Side-chain variation in a nanobody directed at conserved virulence factor C

The target, from conserved virulence factor C of Exiguobacterium, has the sequence: MLRIDPTPNPNAMKITLPENVFGTKSQSVKAGEATDQPLLAKLVEIEGVESVFAYGDFVTVSKENGVSWEAILPHVETAYRG

The starting nanobody (VHH) has the sequence: QWQLVESGGGLVQAGGSLRLSCTASGFTFSDLEMGWYRQTAGNEREWVAFISRKGDTLYADSVKGRFTISRDNAKNTVYLQMNSLKPEDTAVYYCAAWNKKRGLVSWGQGTPVTVSS

A model of the two together, with the target as the first chain:
């Protein structure tokens, strides 16, 4: 199951996956950029998501300032399950 | 080995001021983003303030204009200057550190602040 933890940055949440999905090479993807990684592609398509950073078993989701996490987090759960 | 130690908490009268400090050891401090959270009994931790590696700051609406976060990289320390304190600011205040590239979020043990009316 996903674990979602706050960071010191109110516009960023750390999402820990149950498995090491991303390997040993970090990936940064901004909204509007293409990626071959299926989960990251879904995450950057969520309205209000500015960028994602992934490494190992985690991805950090960064949202636009002024957008609520309540508008984003349910879609993160759906993107992972799908 | 890697530690965050808060200090500066205590009892203060409403309208007063306190300065909290959080010293990091075992980290490359200039790589860290830093922040403060607070927690009252029976509630989840509430974000208070954030400072980036470059010194950019954000504040929760409830503290904006009263609290100031700052950092001194030479001393591996982040500060929270709390002015015009109110009883509703009573909480345990936690320092948090985040190395984004390594995915490390670390928390201090907390320092209690009590604001009496």
């Amino acid at each position: 199951m996903l674990r979602i933890d706050p960071t010191p940055n109110p516009n960023a949440m750390k999402i820990t996956l149950p498995e090491n999905v991303f390997g040993t090479k970090s990936q940064s993807v901004k909204a509007g950029e293409a990626t071959d990684q299926p989960l990251l592609a879904k995450l950057v398509e969520i309205e209000g998501v500015e960028s994602v950073f992934a490494y190992g078993d985690f991805v950090t989701v960064s949202k636009e300032n002024g957008v609520s996490w309540e508008a984003i987090l349910p879609h993160v759960e759906t993107a992972y399950r799908g | 080995q890697w530690q965050l130690v808060e200090s500066g908490g205590g009892l203060v009268q409403a309208g007063g001021s306190l300065r909290l400090s959080c010293t990091a050891s075992g980290f490359t401090f200039s790589d860290l983003e830093m922040g403060w959270y607070r927690q009252t009994a029976g509630n989840e931790r509430e974000w208070v303030a954030f400072i980036s590696r470059k010194g950019d700051t954000l504040y929760a609406d409830s503290v904006k204009g009263r609290f100031t976060i700052s950092r001194d990289n030479a001393k591996n320390t982040v500060y929270l200057q709390m002015n015009s304190l109110k009883p509703e600011d009573t909480a345990v205040y936690y320092c948090a550190a985040w190395n984004k590239k390594r995915g490390l979020v670390s928390w201090g043990q907390g320092t209690p602040v009590t604001v009496s009316s």

The site comprises a target loop, Thr7, Pro8, Asn9 and Pro10, together with the strand residues Asp5, Pro6, Ala12, Lys14, Phe53, Tyr55, Phe58 and Thr60. The nanobody meets it through its framework, CDR2 and CDR3. Numbering runs sequentially along each chain and follows no antibody scheme. All structures and binding effects described here are computed rather than measured.

(1) Under G103W, interaction with the target is predicted to be strongly disfavoured. In the starting design, Gly103 of CDR3 forms a backbone hydrogen bond to target Lys14, whereas this candidate cannot be placed reliably. An indole may be too bulky here, or the loop may need a conformation that only glycine adopts easily. The starting design remains the running best.

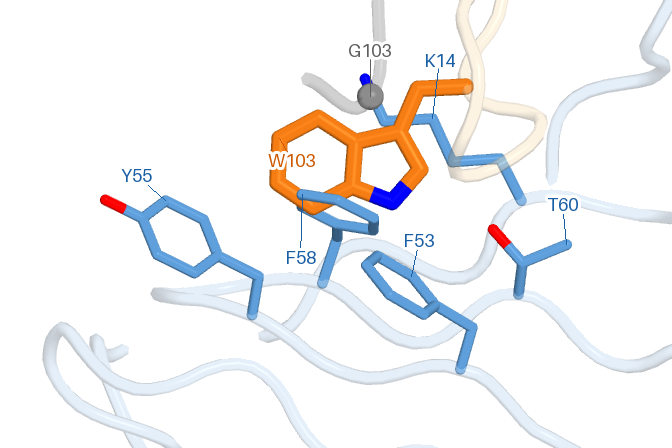
G103W laid onto the earlier pose, with the old residue in gray, the new in orange, and target Lys14, Phe53, Tyr55, Phe58 and Thr60 in blue. Only one of the repeated predictions is pictured each time, with dashes for its possible hydrogen bonds; the discussion ignores those that don't recur across predictions.

(2) According to the model, V105L likely enhances binding. Val105 of CDR3 grazes target Pro6, Thr7 and Pro8. Leucine extends this light contact to Asp5, while binder Trp98 ceases to pack against target Asn9. The longer aliphatic chain may fill the space better, although such faint contacts explain little. This candidate becomes the running best.

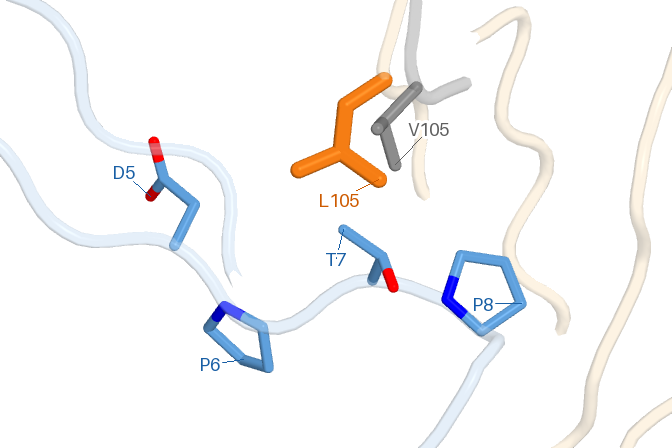
V105L beside target Asp5, Pro6, Thr7 and Pro8.

(3) With K100I, the modelled association seems to deteriorate. Lys100 of CDR3 rests against target Phe53, and isoleucine keeps that contact while adding target Thr60. The contacts therefore do not explain the decline, which may reflect lost charge or flexibility. The mutation is not retained.

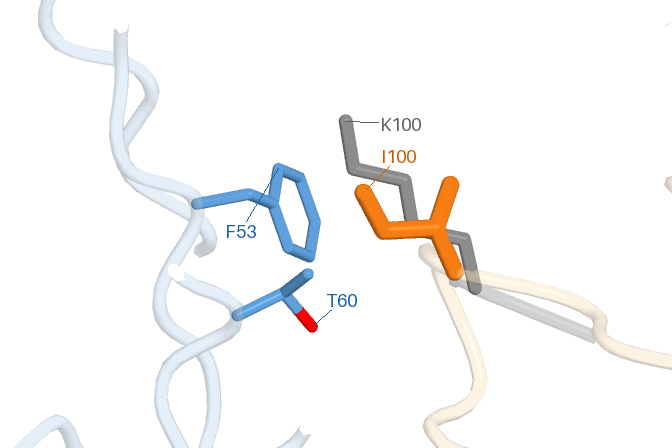
K100I beside target Phe53 and Thr60.

(4) If we introduce G103Q, we expect much looser binding. The CDR3 glycine, whose backbone bonds to target Lys14, gives way to a polar side chain, and no credible complex emerges. Glutamine is slimmer than tryptophan, which suggests that the difficulty extends beyond large rings. Glycine stays.

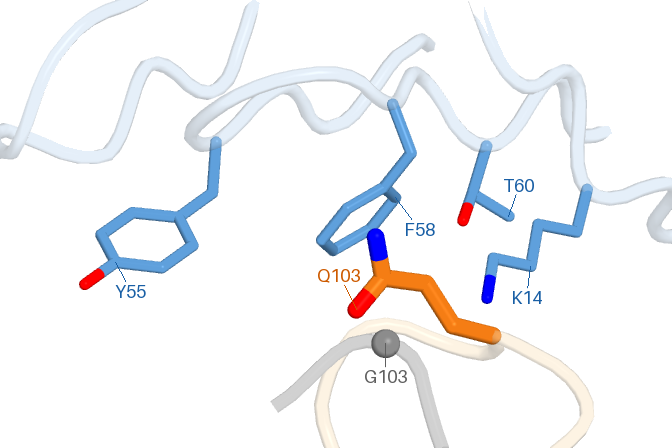
G103Q laid onto the earlier pose, with target Lys14, Tyr55, Phe58 and Thr60.

(5) Under L58S, the predicted interaction is essentially unaffected. Leu58 of CDR2 lies against target Pro10. The small, polar serine makes no lasting contact, and binder Phe50 also loses its packing on that proline. These two contacts thus appear to contribute little, and the running best keeps leucine.

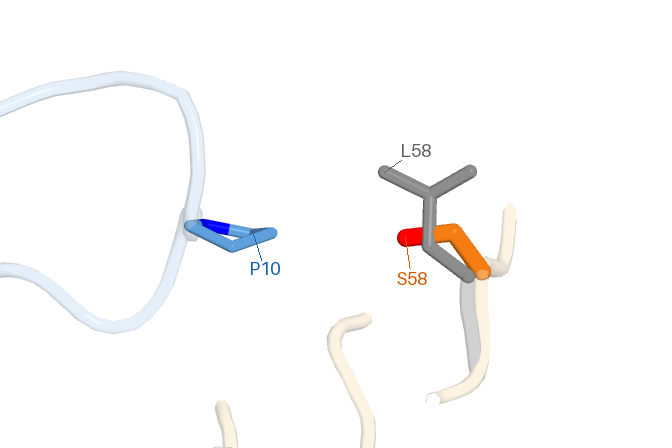
L58S beside target Pro10.

(6) The model indicates that L105F likely diminishes binding severely. Leu105 in CDR3 skims the target from Asp5 to Pro8, but with phenylalanine the nanobody has no well-defined placement. Both residues are hydrophobic, so the size or rigidity of the ring is the probable obstacle. The candidate is set aside.

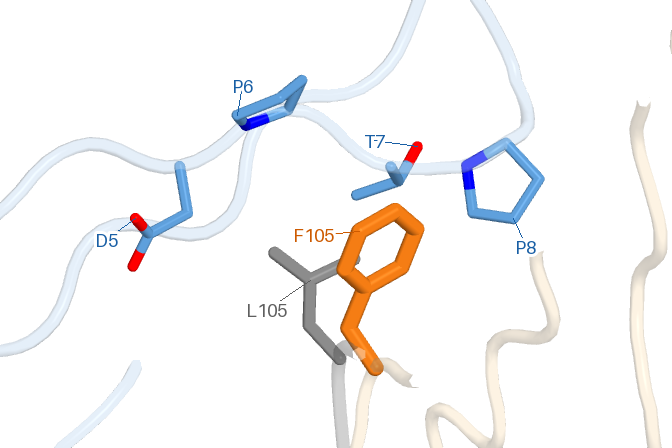
L105F beside target Asp5, Pro6, Thr7 and Pro8.

(7) With L105D, the computed association seems to deteriorate sharply. The light contacts of leucine are given up, and no dependable pose is found. A carboxylate would plausibly be costly to desolvate beside the target's prolines, and might be repelled by its Asp5. Leu105 is again retained.

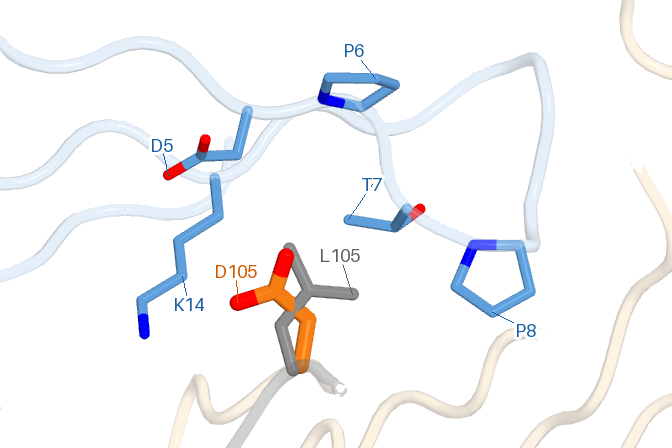
L105D laid onto the earlier pose, with target Asp5 to Pro8 and Lys14.

(8) On introducing M34I+K101R, we expect tighter binding. Position 34 in CDR1 only brushes target Pro8, before and after. In CDR3, Lys101 grazes target Phe53, Tyr55 and Phe58, whereas arginine settles against Phe53, perhaps because its flat guanidinium group suits an aromatic surface. Binder Tyr37 and Leu105 also gain packing on target Pro8. Neither mutation can be credited alone, and both enter the running best.

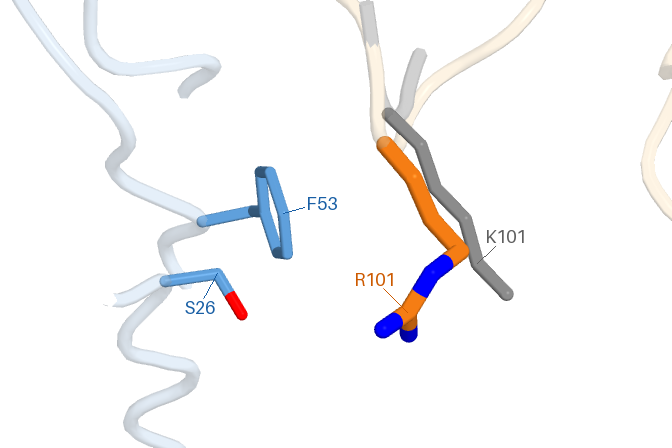
K101R beside target Ser26 and Phe53.

(9) Under F50K, interaction is predicted to be heavily disfavoured. Phe50 of CDR2 covers target Pro8, Asn9 and Pro10, while the lysine candidate yields no trustworthy complex. Aromatic faces pair well with proline rings, and a flexible, charged chain is presumably a poor substitute. Phenylalanine is kept.

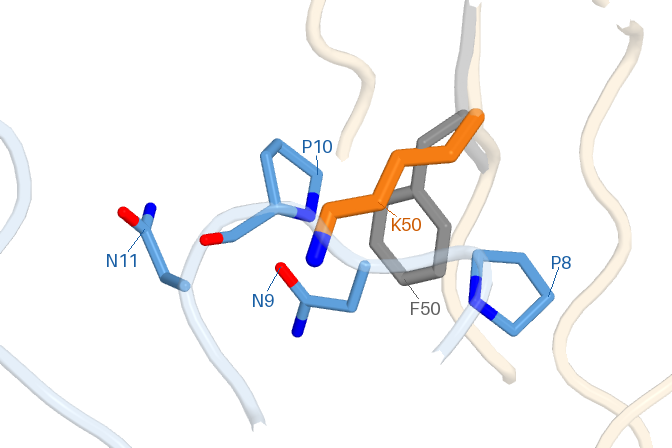
F50K laid onto the earlier pose, with target Pro8, Asn9, Pro10 and Asn11.

(10) From what the model says, R102M likely diminishes binding greatly. Arg102 of CDR3 has only marginal contact with target Phe58, yet methionine leaves the binding pose unresolved. Direct contacts do not account for this, though loss of the positive charge may. The running best is unchanged.

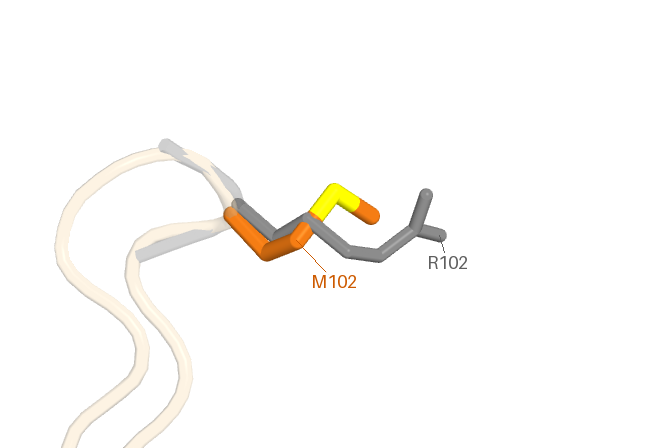
R102M, with no target residue near enough to be drawn.

(11) With G103D, the predicted association seems to deteriorate drastically. Where glycine offers its backbone to target Lys14, aspartate gives no convincing bound arrangement, despite carrying a charge complementary to that lysine. Space or backbone geometry probably matters more than charge at this point in CDR3, and the mutation is dropped.

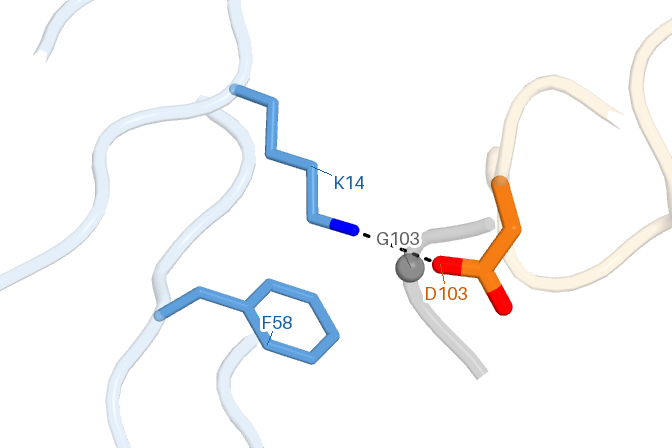
G103D beside target Lys14 and Phe58.

(12) If we introduce A96I, the prediction is much tighter binding. Ala96 of CDR3 scarcely reaches target Pro8 in the running best, whereas isoleucine packs against both Thr7 and Pro8. Binder Leu105 gains target Thr7 and Lys14, and binder Trp98 exchanges target Lys14 for Ala12. Binder Tyr37 and Lys100 lose their packing on target Pro8 and Phe53, respectively. The larger hydrophobic side chain appears to fill a gap against the target loop, and this candidate becomes the running best.

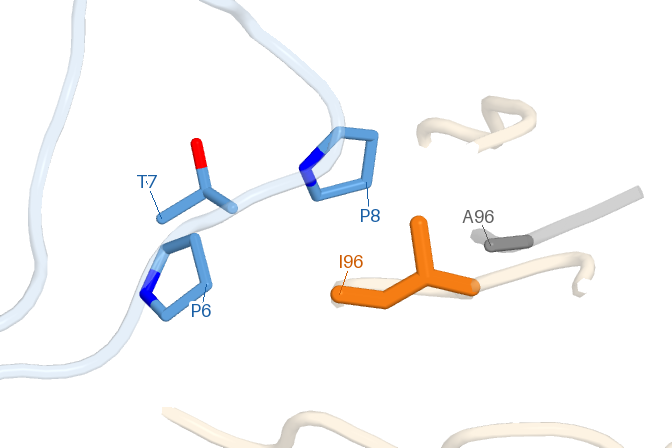
A96I beside target Pro6, Thr7 and Pro8.

(13) Under K100W+G103V, both in CDR3, the modelled interaction is strongly disfavoured. Lys100 lightly touches target Phe53 and Phe58, but tryptophan finds no stable partner. Val103 grazes those same rings and lacks the hydrogen bond of glycine to target Lys14. Binder Trp47 also loses its bond to the backbone of target Pro8, and binder Leu105 its packing on Lys14. Earlier results cast suspicion on the valine, but the two effects are not separated. Neither mutation is kept.

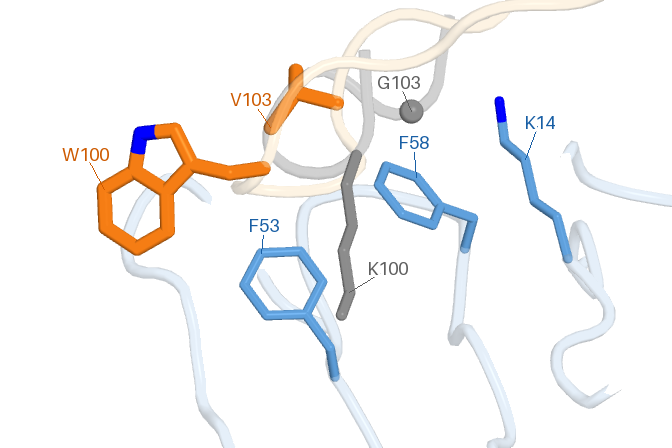
K100W+G103V beside target Lys14, Phe53 and Phe58.

(14) By the model's account, W98L+G103Y likely diminishes binding by a wide margin. In CDR3, Trp98 spans target Thr7, Pro8, Ala12 and Thr60, and Gly103 bonds to target Lys14. With both replaced, the nanobody cannot be positioned with confidence. Leucine may cover too little surface, but losing the glycine could suffice alone. Both original residues stay.

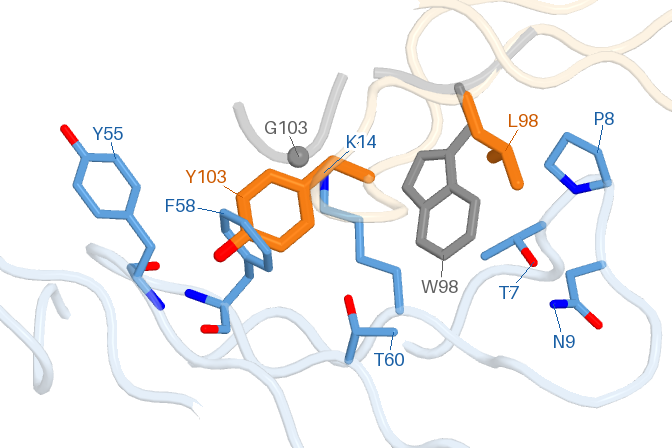
W98L+G103Y laid onto the earlier pose, with target Thr7 to Asn9, Lys14, Tyr55, Phe58 and Thr60.

(15) With I96E, the computed association seems to deteriorate greatly. Glutamate keeps this CDR3 position against target Pro8 but releases Thr7. Binder Leu105 loses its packing on target Thr7 and Lys14, although binder Lys100 regains target Phe53. A charged group probably suits this largely nonpolar space poorly, and isoleucine is retained.

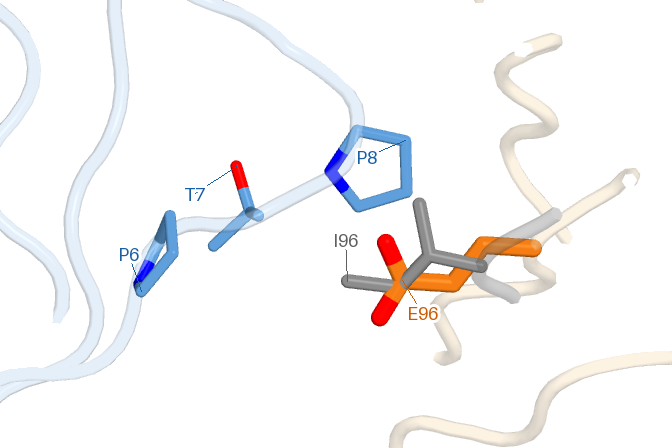
I96E beside target Pro6, Thr7 and Pro8.

(16) If we introduce R102K, we expect roughly steady binding. Lysine, like arginine, only skims target Phe58. Set against the methionine result, this suggests that positive charge or polarity matters at this CDR3 position, for reasons the contacts do not reveal. The running best keeps arginine.

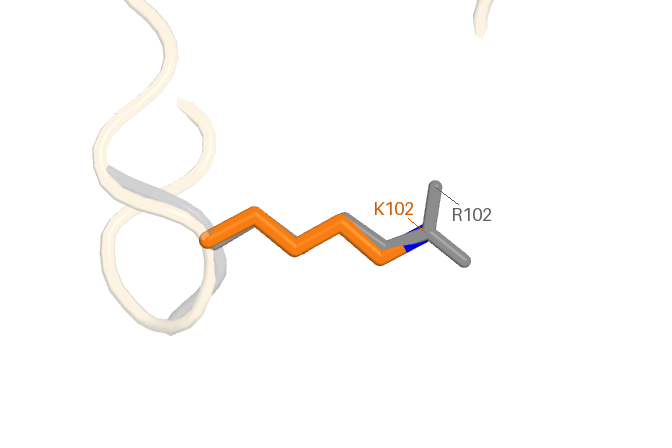
R102K, with no target residue near enough to be drawn.

The best design overall carries M34I+A96I+K101R+V105L. Its interface is modelled with confidence, and it is predicted to bind far better than the starting nanobody. Its sequence is: QWQLVESGGGLVQAGGSLRLSCTASGFTFSDLEIGWYRQTAGNEREWVAFISRKGDTLYADSVKGRFTISRDNAKNTVYLQMNSLKPEDTAVYYCIAWNKRRGLLSWGQGTPVTVSS

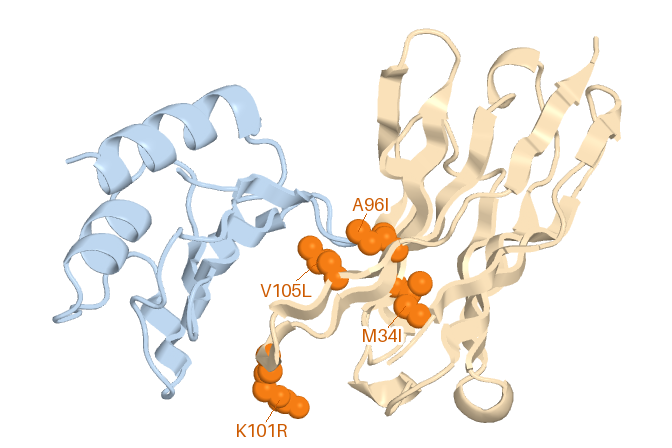
The final complex, with the target in pale blue, the binder in pale orange, and the side chains of M34I+A96I+K101R+V105L as orange spheres.

The predictions favour a binder that surrounds the target loop from Thr7 to Pro10 with aromatic and aliphatic side chains. Framework Tyr37 and Trp47 form hydrogen bonds to the backbone of target Thr7 and Pro8, respectively, while binder Phe50 and Trp98 lay their rings against the loop, although of these four only Phe50 is varied alone. Binder position 96 favours a substantial hydrophobic residue such as isoleucine, and position 105 favours leucine over valine, phenylalanine or aspartate. CDR3 fares best with glycine at 103, bonded through its backbone to target Lys14, with lysine at 100, and with either arginine or lysine at 102. Binder Ile34 and Arg101 are supported only as a pair, and position 58 tolerates serine. The changes to avoid in the binder are charge at 50, 96 or 105, an aromatic ring at 105, a hydrophobic replacement at 100 or 102, and, judging by every substitution tried, a side chain at 103.